The target was a DUF6265 domain-containing protein from an Ignavibacteria bacterium.

Target sequence: MAEIIIILAKLLGVWEGIQGSGIYHEEWRRLSNNLLEGRAYMVKKGEIINPENLKIVIEDDEVYYVADVSHNEAPVRFRMTSFSETILVFENPSHDFPQKITYDLAEEGWLKAVIEAEREGKIRKVEFRLKKTD

Starting nanobody, numbered sequentially along the chain: QVQLQESGGGLVQAGGSLRLSCAASGSIQRIIRGGWYRQAPGKQRELLASIFNDDDTNYADSVKDRFTISRDNAKNTVYLQINSLKPEDTAVYYCNSLWLRFKTTSKHYWGQGTQVTVSS

Every structure and binding outcome here was computed, and none was checked by experiment.

## Mutant 1

We begin with two CDR2 replacements, S to R at position 50 and F to N at position 52. Predicted affinity was much lower. Originally, S50 hydrogen-bonded to target E120, and F52 lay against target R119, E120 and R124. No reliable pose emerged, leaving the cause uncertain.

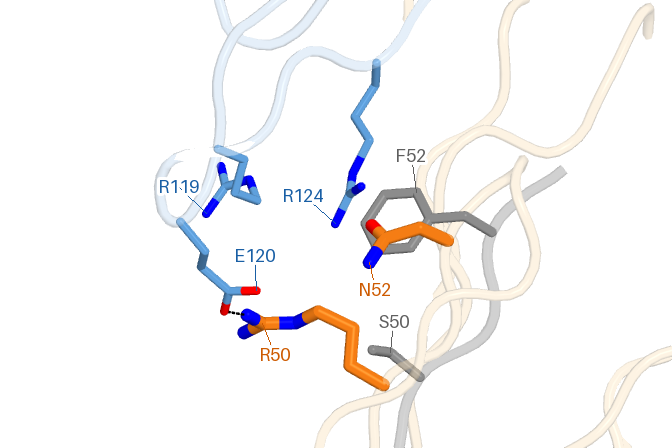
Replacements at 50 and 52 near target R119, E120 and R124, with old side chains gray, new ones orange and target residues blue. These views use one predicted model apiece and draw its polar contacts as dashes; the description keeps to bonds found in a majority of the models.

## Mutant 2

With N to S at position 53, N to R at 58 and K to R at 103, the nanobody was predicted to bind worse. Position 53 had little contact to lose. R58 exchanged a hydrogen bond to target E120 for possible repulsion from target R124. In CDR3, R103 kept the salt bridge to target E26 but lost contact with target Y24 and Y65.

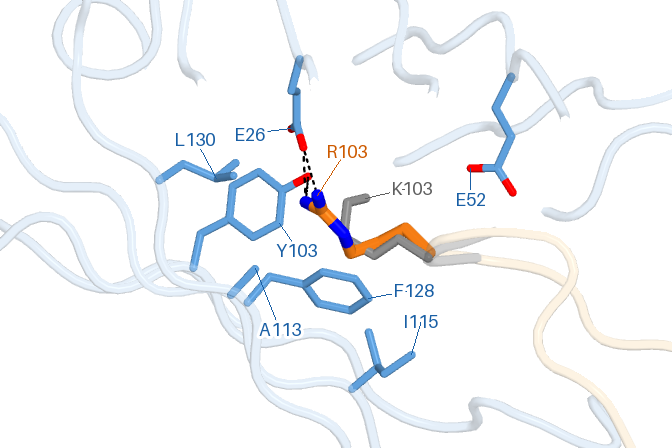
K to R at position 103, with target E26, Y103 and I115.

## Mutant 3

In CDR1, R to M at position 30 and I to G at 32 gave much lower predicted affinity. R30 had only grazed the target, while I32 rested on target F97. Neither new residue held a contact, and glycine may also have loosened the loop.

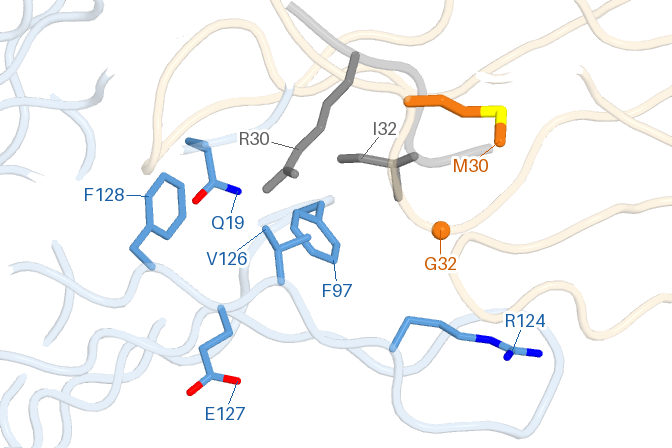
Replacements at 30 and 32, with target Q19, F97 and V126.

## Mutant 4

Next came N to D at position 53, R to Y at 101 and T to Y at 104. Predicted affinity was lower. D53 made no lasting contact, and Y101 added packing on target V69. Y104 reached target E26, Y65 and Y103, but binder K103 lost its hydrogen bonds to those two tyrosines, suggesting competition for space.

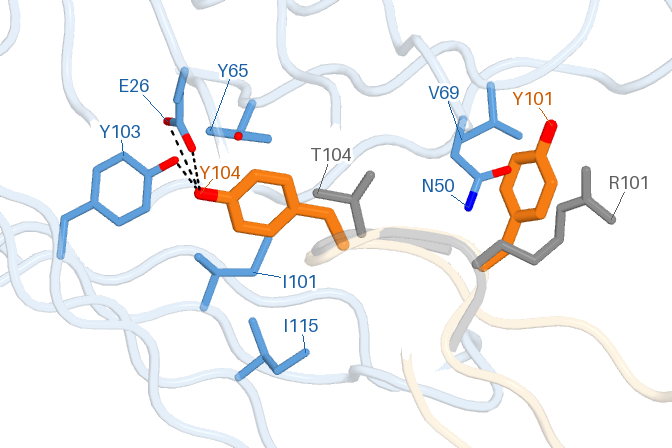
Tyrosine replacements at 101 and 104, with target E26, Y65, V69 and Y103.

## Mutant 5

Changing I to V at position 28 and F to E at 52 gave a mutant predicted to bind worse. Position 28 stayed peripheral. The glutamate formed salt bridges with target R119 and R124, but binder R33 and S50 lost their bonds to target E120. Charge pairing apparently did not make up for the aromatic surface.

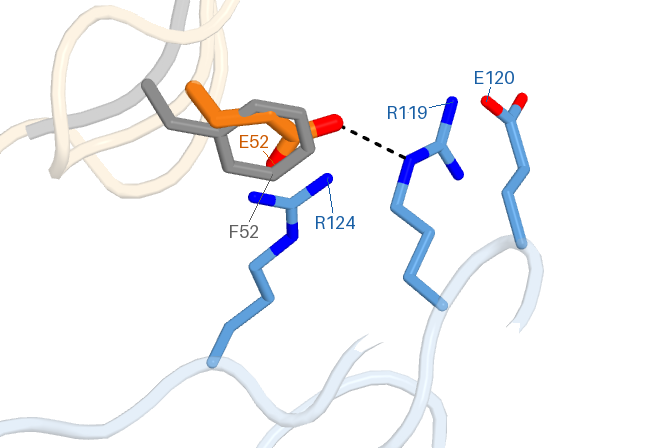
F to E at position 52, with target R119, E120 and R124.

## Mutant 6

Here the replacements were F to Y at position 52, N to L at 53 and R to H at 101. Predicted affinity fell. Y52 preserved the packing and added a hydrogen bond to target E120, L53 remained marginal, and H101 kept its backbone bond to target N50. These contacts do not explain the decline.

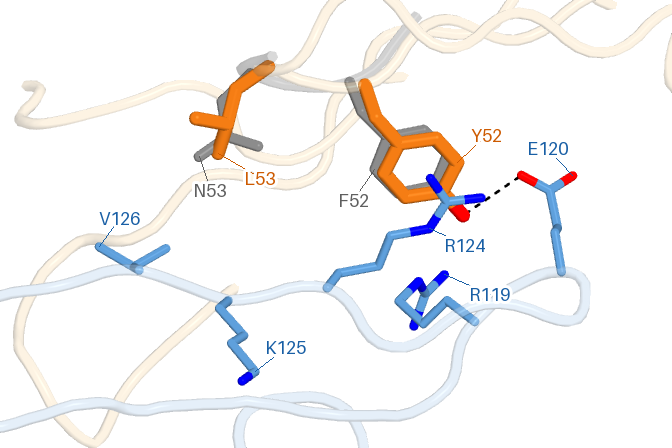
Replacements at 52 and 53, with target R119, E120, K125 and V126.

## Mutant 7

Pairing N to Y at position 53 with T to Y at 104 lowered predicted affinity. Y53 gained a hydrogen bond to the backbone of target K125. As in mutant 4, Y104 engaged target Y65 and Y103 while binder K103 lost its bonds to them, strengthening the suspicion of crowding.

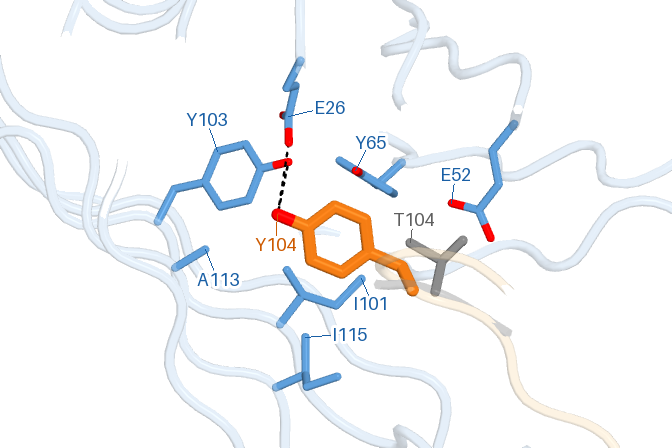
T to Y at position 104, with target E26, Y65 and Y103.

## Mutant 8

This mutant carried R to N at position 33, L to M at 100 and T to G at 104, and was predicted to bind worse. N33 traded a salt bridge with target E120 for a hydrogen bond to target R119. M100 left target F97 and V126 for F128, and G104 scarcely touched anything. Thinner packing may have contributed.

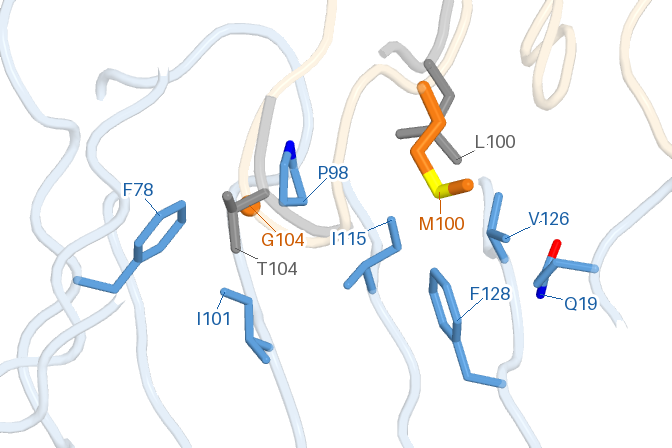
Replacements at 100 and 104, with target F78, I115, V126 and F128.

## Mutant 9

Predicted affinity was lower after Q to D at position 29, R to E at 33 and R to M at 101. The previously marginal position 29 now bonded to target S21 and K44. E33 reversed arginine's situation, attracting target R119 but facing like-charged E120. M101 kept its backbone bond. Binder F52 and T105 lost packing, perhaps outweighing the gains.

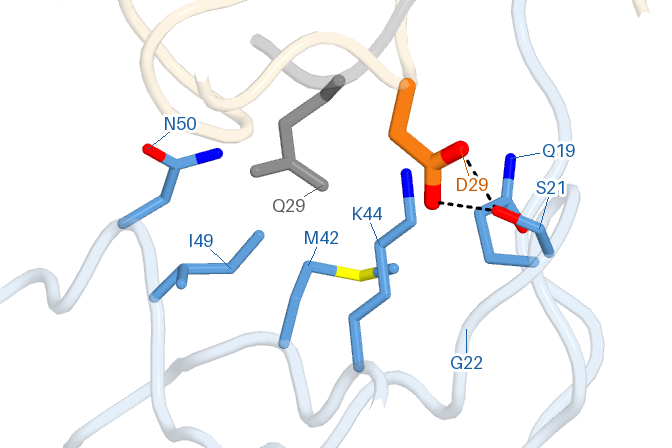
Q to D at position 29, with target S21 and K44.

## Mutant 10

With S to T at position 50 and S to W at 106, the design was predicted to bind far worse. T50 still bonded to target E120. W106 lost serine's hydrogen bond to the backbone of target F97 and bonded to target D96, which binder H108 released. The large ring may have disturbed a close fit.

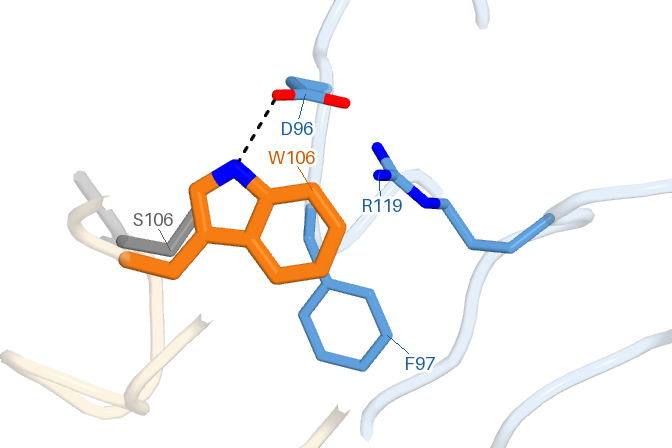
S to W at position 106, with target D96 and F97.

## Mutant 11

Three replacements, R to H at position 30, R to A at 33 and L to S at 100, sharply lowered predicted affinity. The complex could not be modelled confidently. Losing leucine's hydrophobic contact with target F97, I115 and V126 was one plausible cause, and losing R33's salt bridge another.

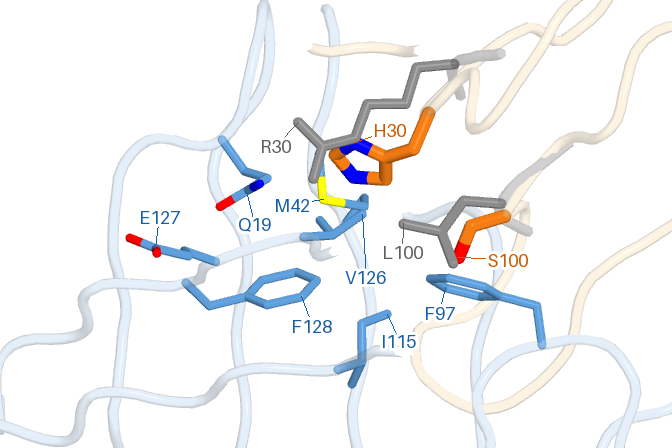
Replacements at 30 and 100, with target Q19, F97, I115 and V126.

## Mutant 12

With F to W at position 52 and T to S at 104, the nanobody was predicted to bind better, and this became the working design. W52 kept the packing on target R119, E120 and R124 and hydrogen-bonded to E120. Its broad ring plausibly suited those long side chains. The smaller S104 retained the bond to target E52 and packing on target Y65 and F78. Neither replacement was tested alone.

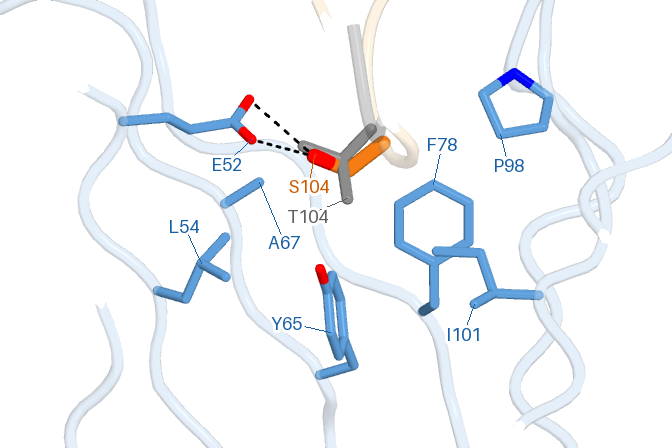
T to S at position 104, with target E52, Y65 and F78.

## Mutant 13

On that background, F to L at position 102, K to E at 103 and S to G at 104 left predicted affinity about unchanged, so the working design stayed. L102 still packed around target Y24 and Y41, while G104 lost its hydrogen bond. E103 faced like-charged target E26 yet retained packing on target Y103, I115 and F128. Lysine's salt bridge therefore seemed dispensable in this combination.

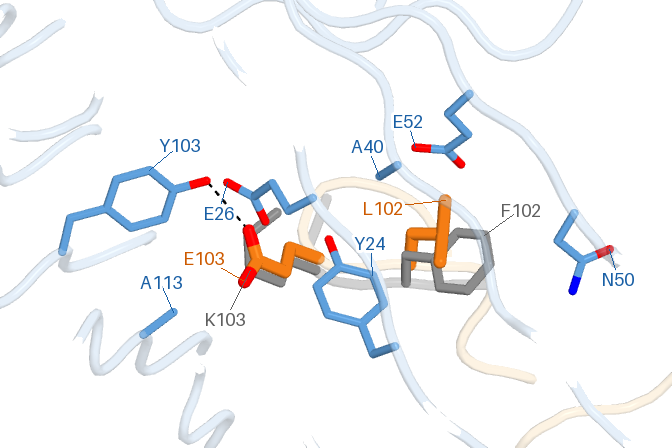
Replacements at 102 and 103, with target Y24, E26 and Y103.

## Mutant 14

Then came Q to D at position 29, R to E at 33 and T to Y at 105. Predicted affinity was higher, and all three were carried forward. D29 switched hydrogen bonding from target N50 to S21, and E33 paired with target R119 instead of E120. Y105 gave up a bond to target E52 but packed on target V69 and E73. The first two replacements had also appeared in mutant 9, so their value may have depended on the accompanying changes.

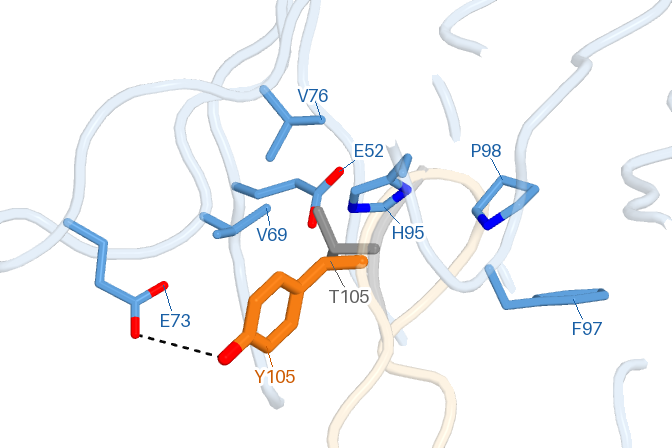
T to Y at position 105, with target E52, V69 and E73.

## Mutant 15

Combining I to L at position 32, D to G at 55 and F to G at 102 reduced predicted affinity relative to the new working design. L32 kept target F97 but lost V126, and position 55 stayed out of contact. Glycine abandoned phenylalanine's packing on target Y24, A40, Y41 and M42, probably leaving that patch uncovered.

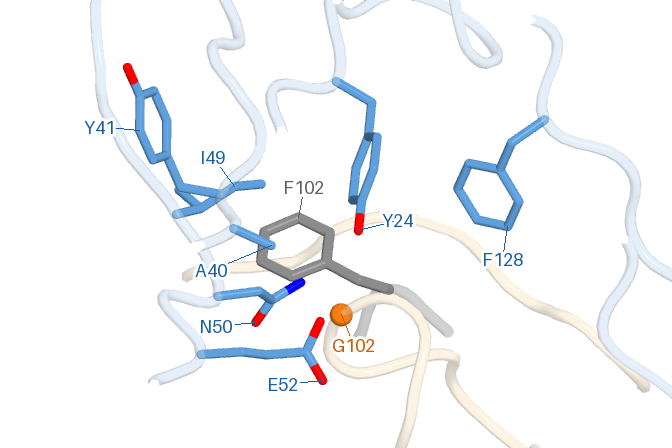
F to G at position 102, with target Y24, A40 and Y41.

## Mutant 16

A mutant with I to L at position 32 and Y to G at 105 was predicted to bind worse. L32 held both of isoleucine's contacts this time, whereas G105 lost the packing on target V69 and E73. The missing ring seemed the likelier cause.

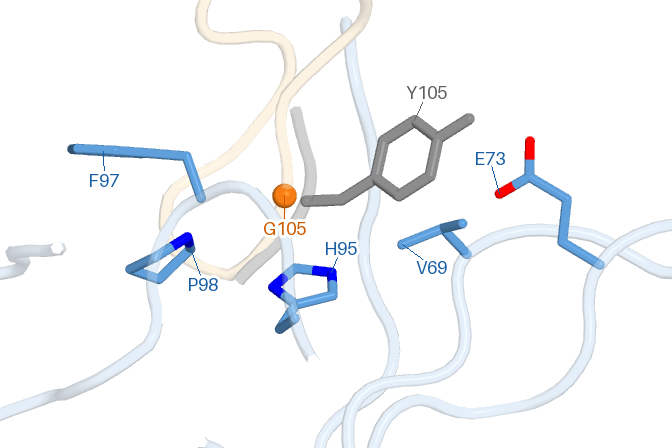
Y to G at position 105, with target V69 and E73.

## Mutant 17

Following D to Y at position 29 and L to K at 98, predicted affinity was far lower. Y29 left target S21 for the patch around Y24 and M42. K98 exchanged packing on target F97 for a salt bridge with target D96, close to positively charged R119. CDR2 contacts also disappeared, suggesting a shifted pose.

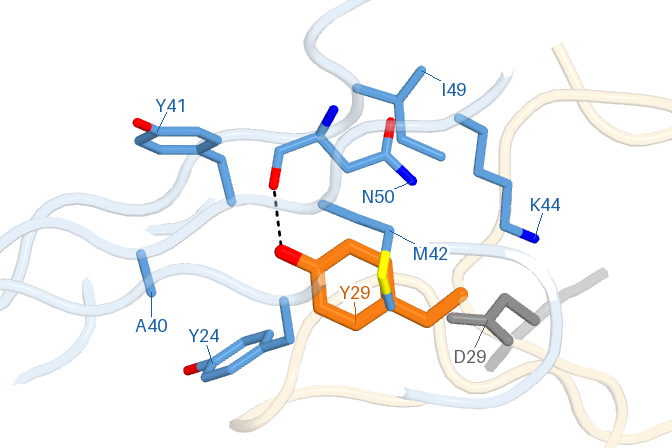
D to Y at position 29, with target Y24, Y41 and M42 and the old binder overlaid on the new pose.

## Mutant 18

Replacing S to G at position 50, N to D at 58 and S to T at 106 gave a design predicted to bind much worse. G50 lost a faint contact, and T106 preserved serine's interactions. D58 formed salt bridges with target K122 and R124 but approached target E120. That repulsion, and binder D29 losing target S21, may have contributed.

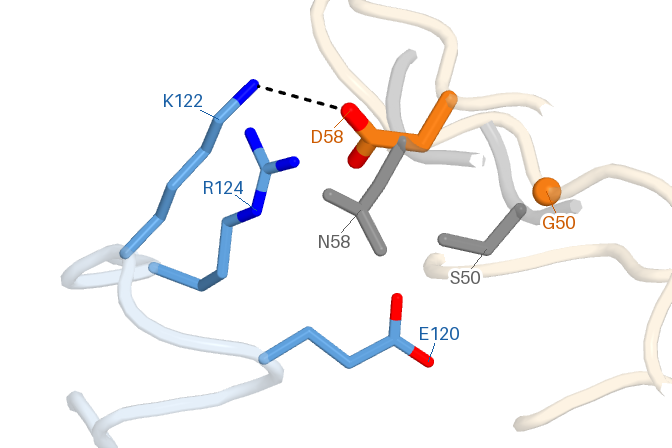
Replacements at 50 and 58, with target E120, K122 and R124.

## What the predictions favored

The best design was mutant 14, with a confidently modelled interface and predicted affinity far above the start. It carried D29, E33, W52, S104 and Y105.

Final sequence: QVQLQESGGGLVQAGGSLRLSCAASGSIDRIIEGGWYRQAPGKQRELLASIWNDDDTNYADSVKDRFTISRDNAKNTVYLQINSLKPEDTAVYYCNSLWLRFKSYSKHYWGQGTQVTVSS

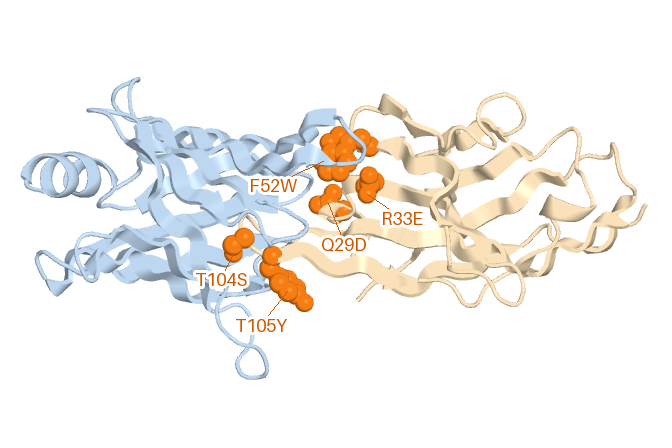
The final complex, with the target pale blue, the binder pale orange and side chains changed from the start as orange spheres.

Since replacements always came in groups, individual preferences remained inferences. The predictions favored hydrophobic binder residues I32, L98 and L100 around target F97, and a substantial nonpolar side chain at 102 over target Y24 and Y41. Binder K103 reached target Y103, I115 and F128, where packing seemed more important than charge. Beside it, they favored a small residue at 104, an aromatic at 105 against target V69, and serine at 106 bonding to the target backbone.

At the target's charged R119 to R124 stretch, they favored tryptophan at 52, with binder E33 and D56 supplying salt bridges, while binder D29 held target S21. They disfavored bulk at 104 or 106, glycine at 32, 102 or 105, trading packing for charge at 52 or 98, and every combination that altered R30 or S50.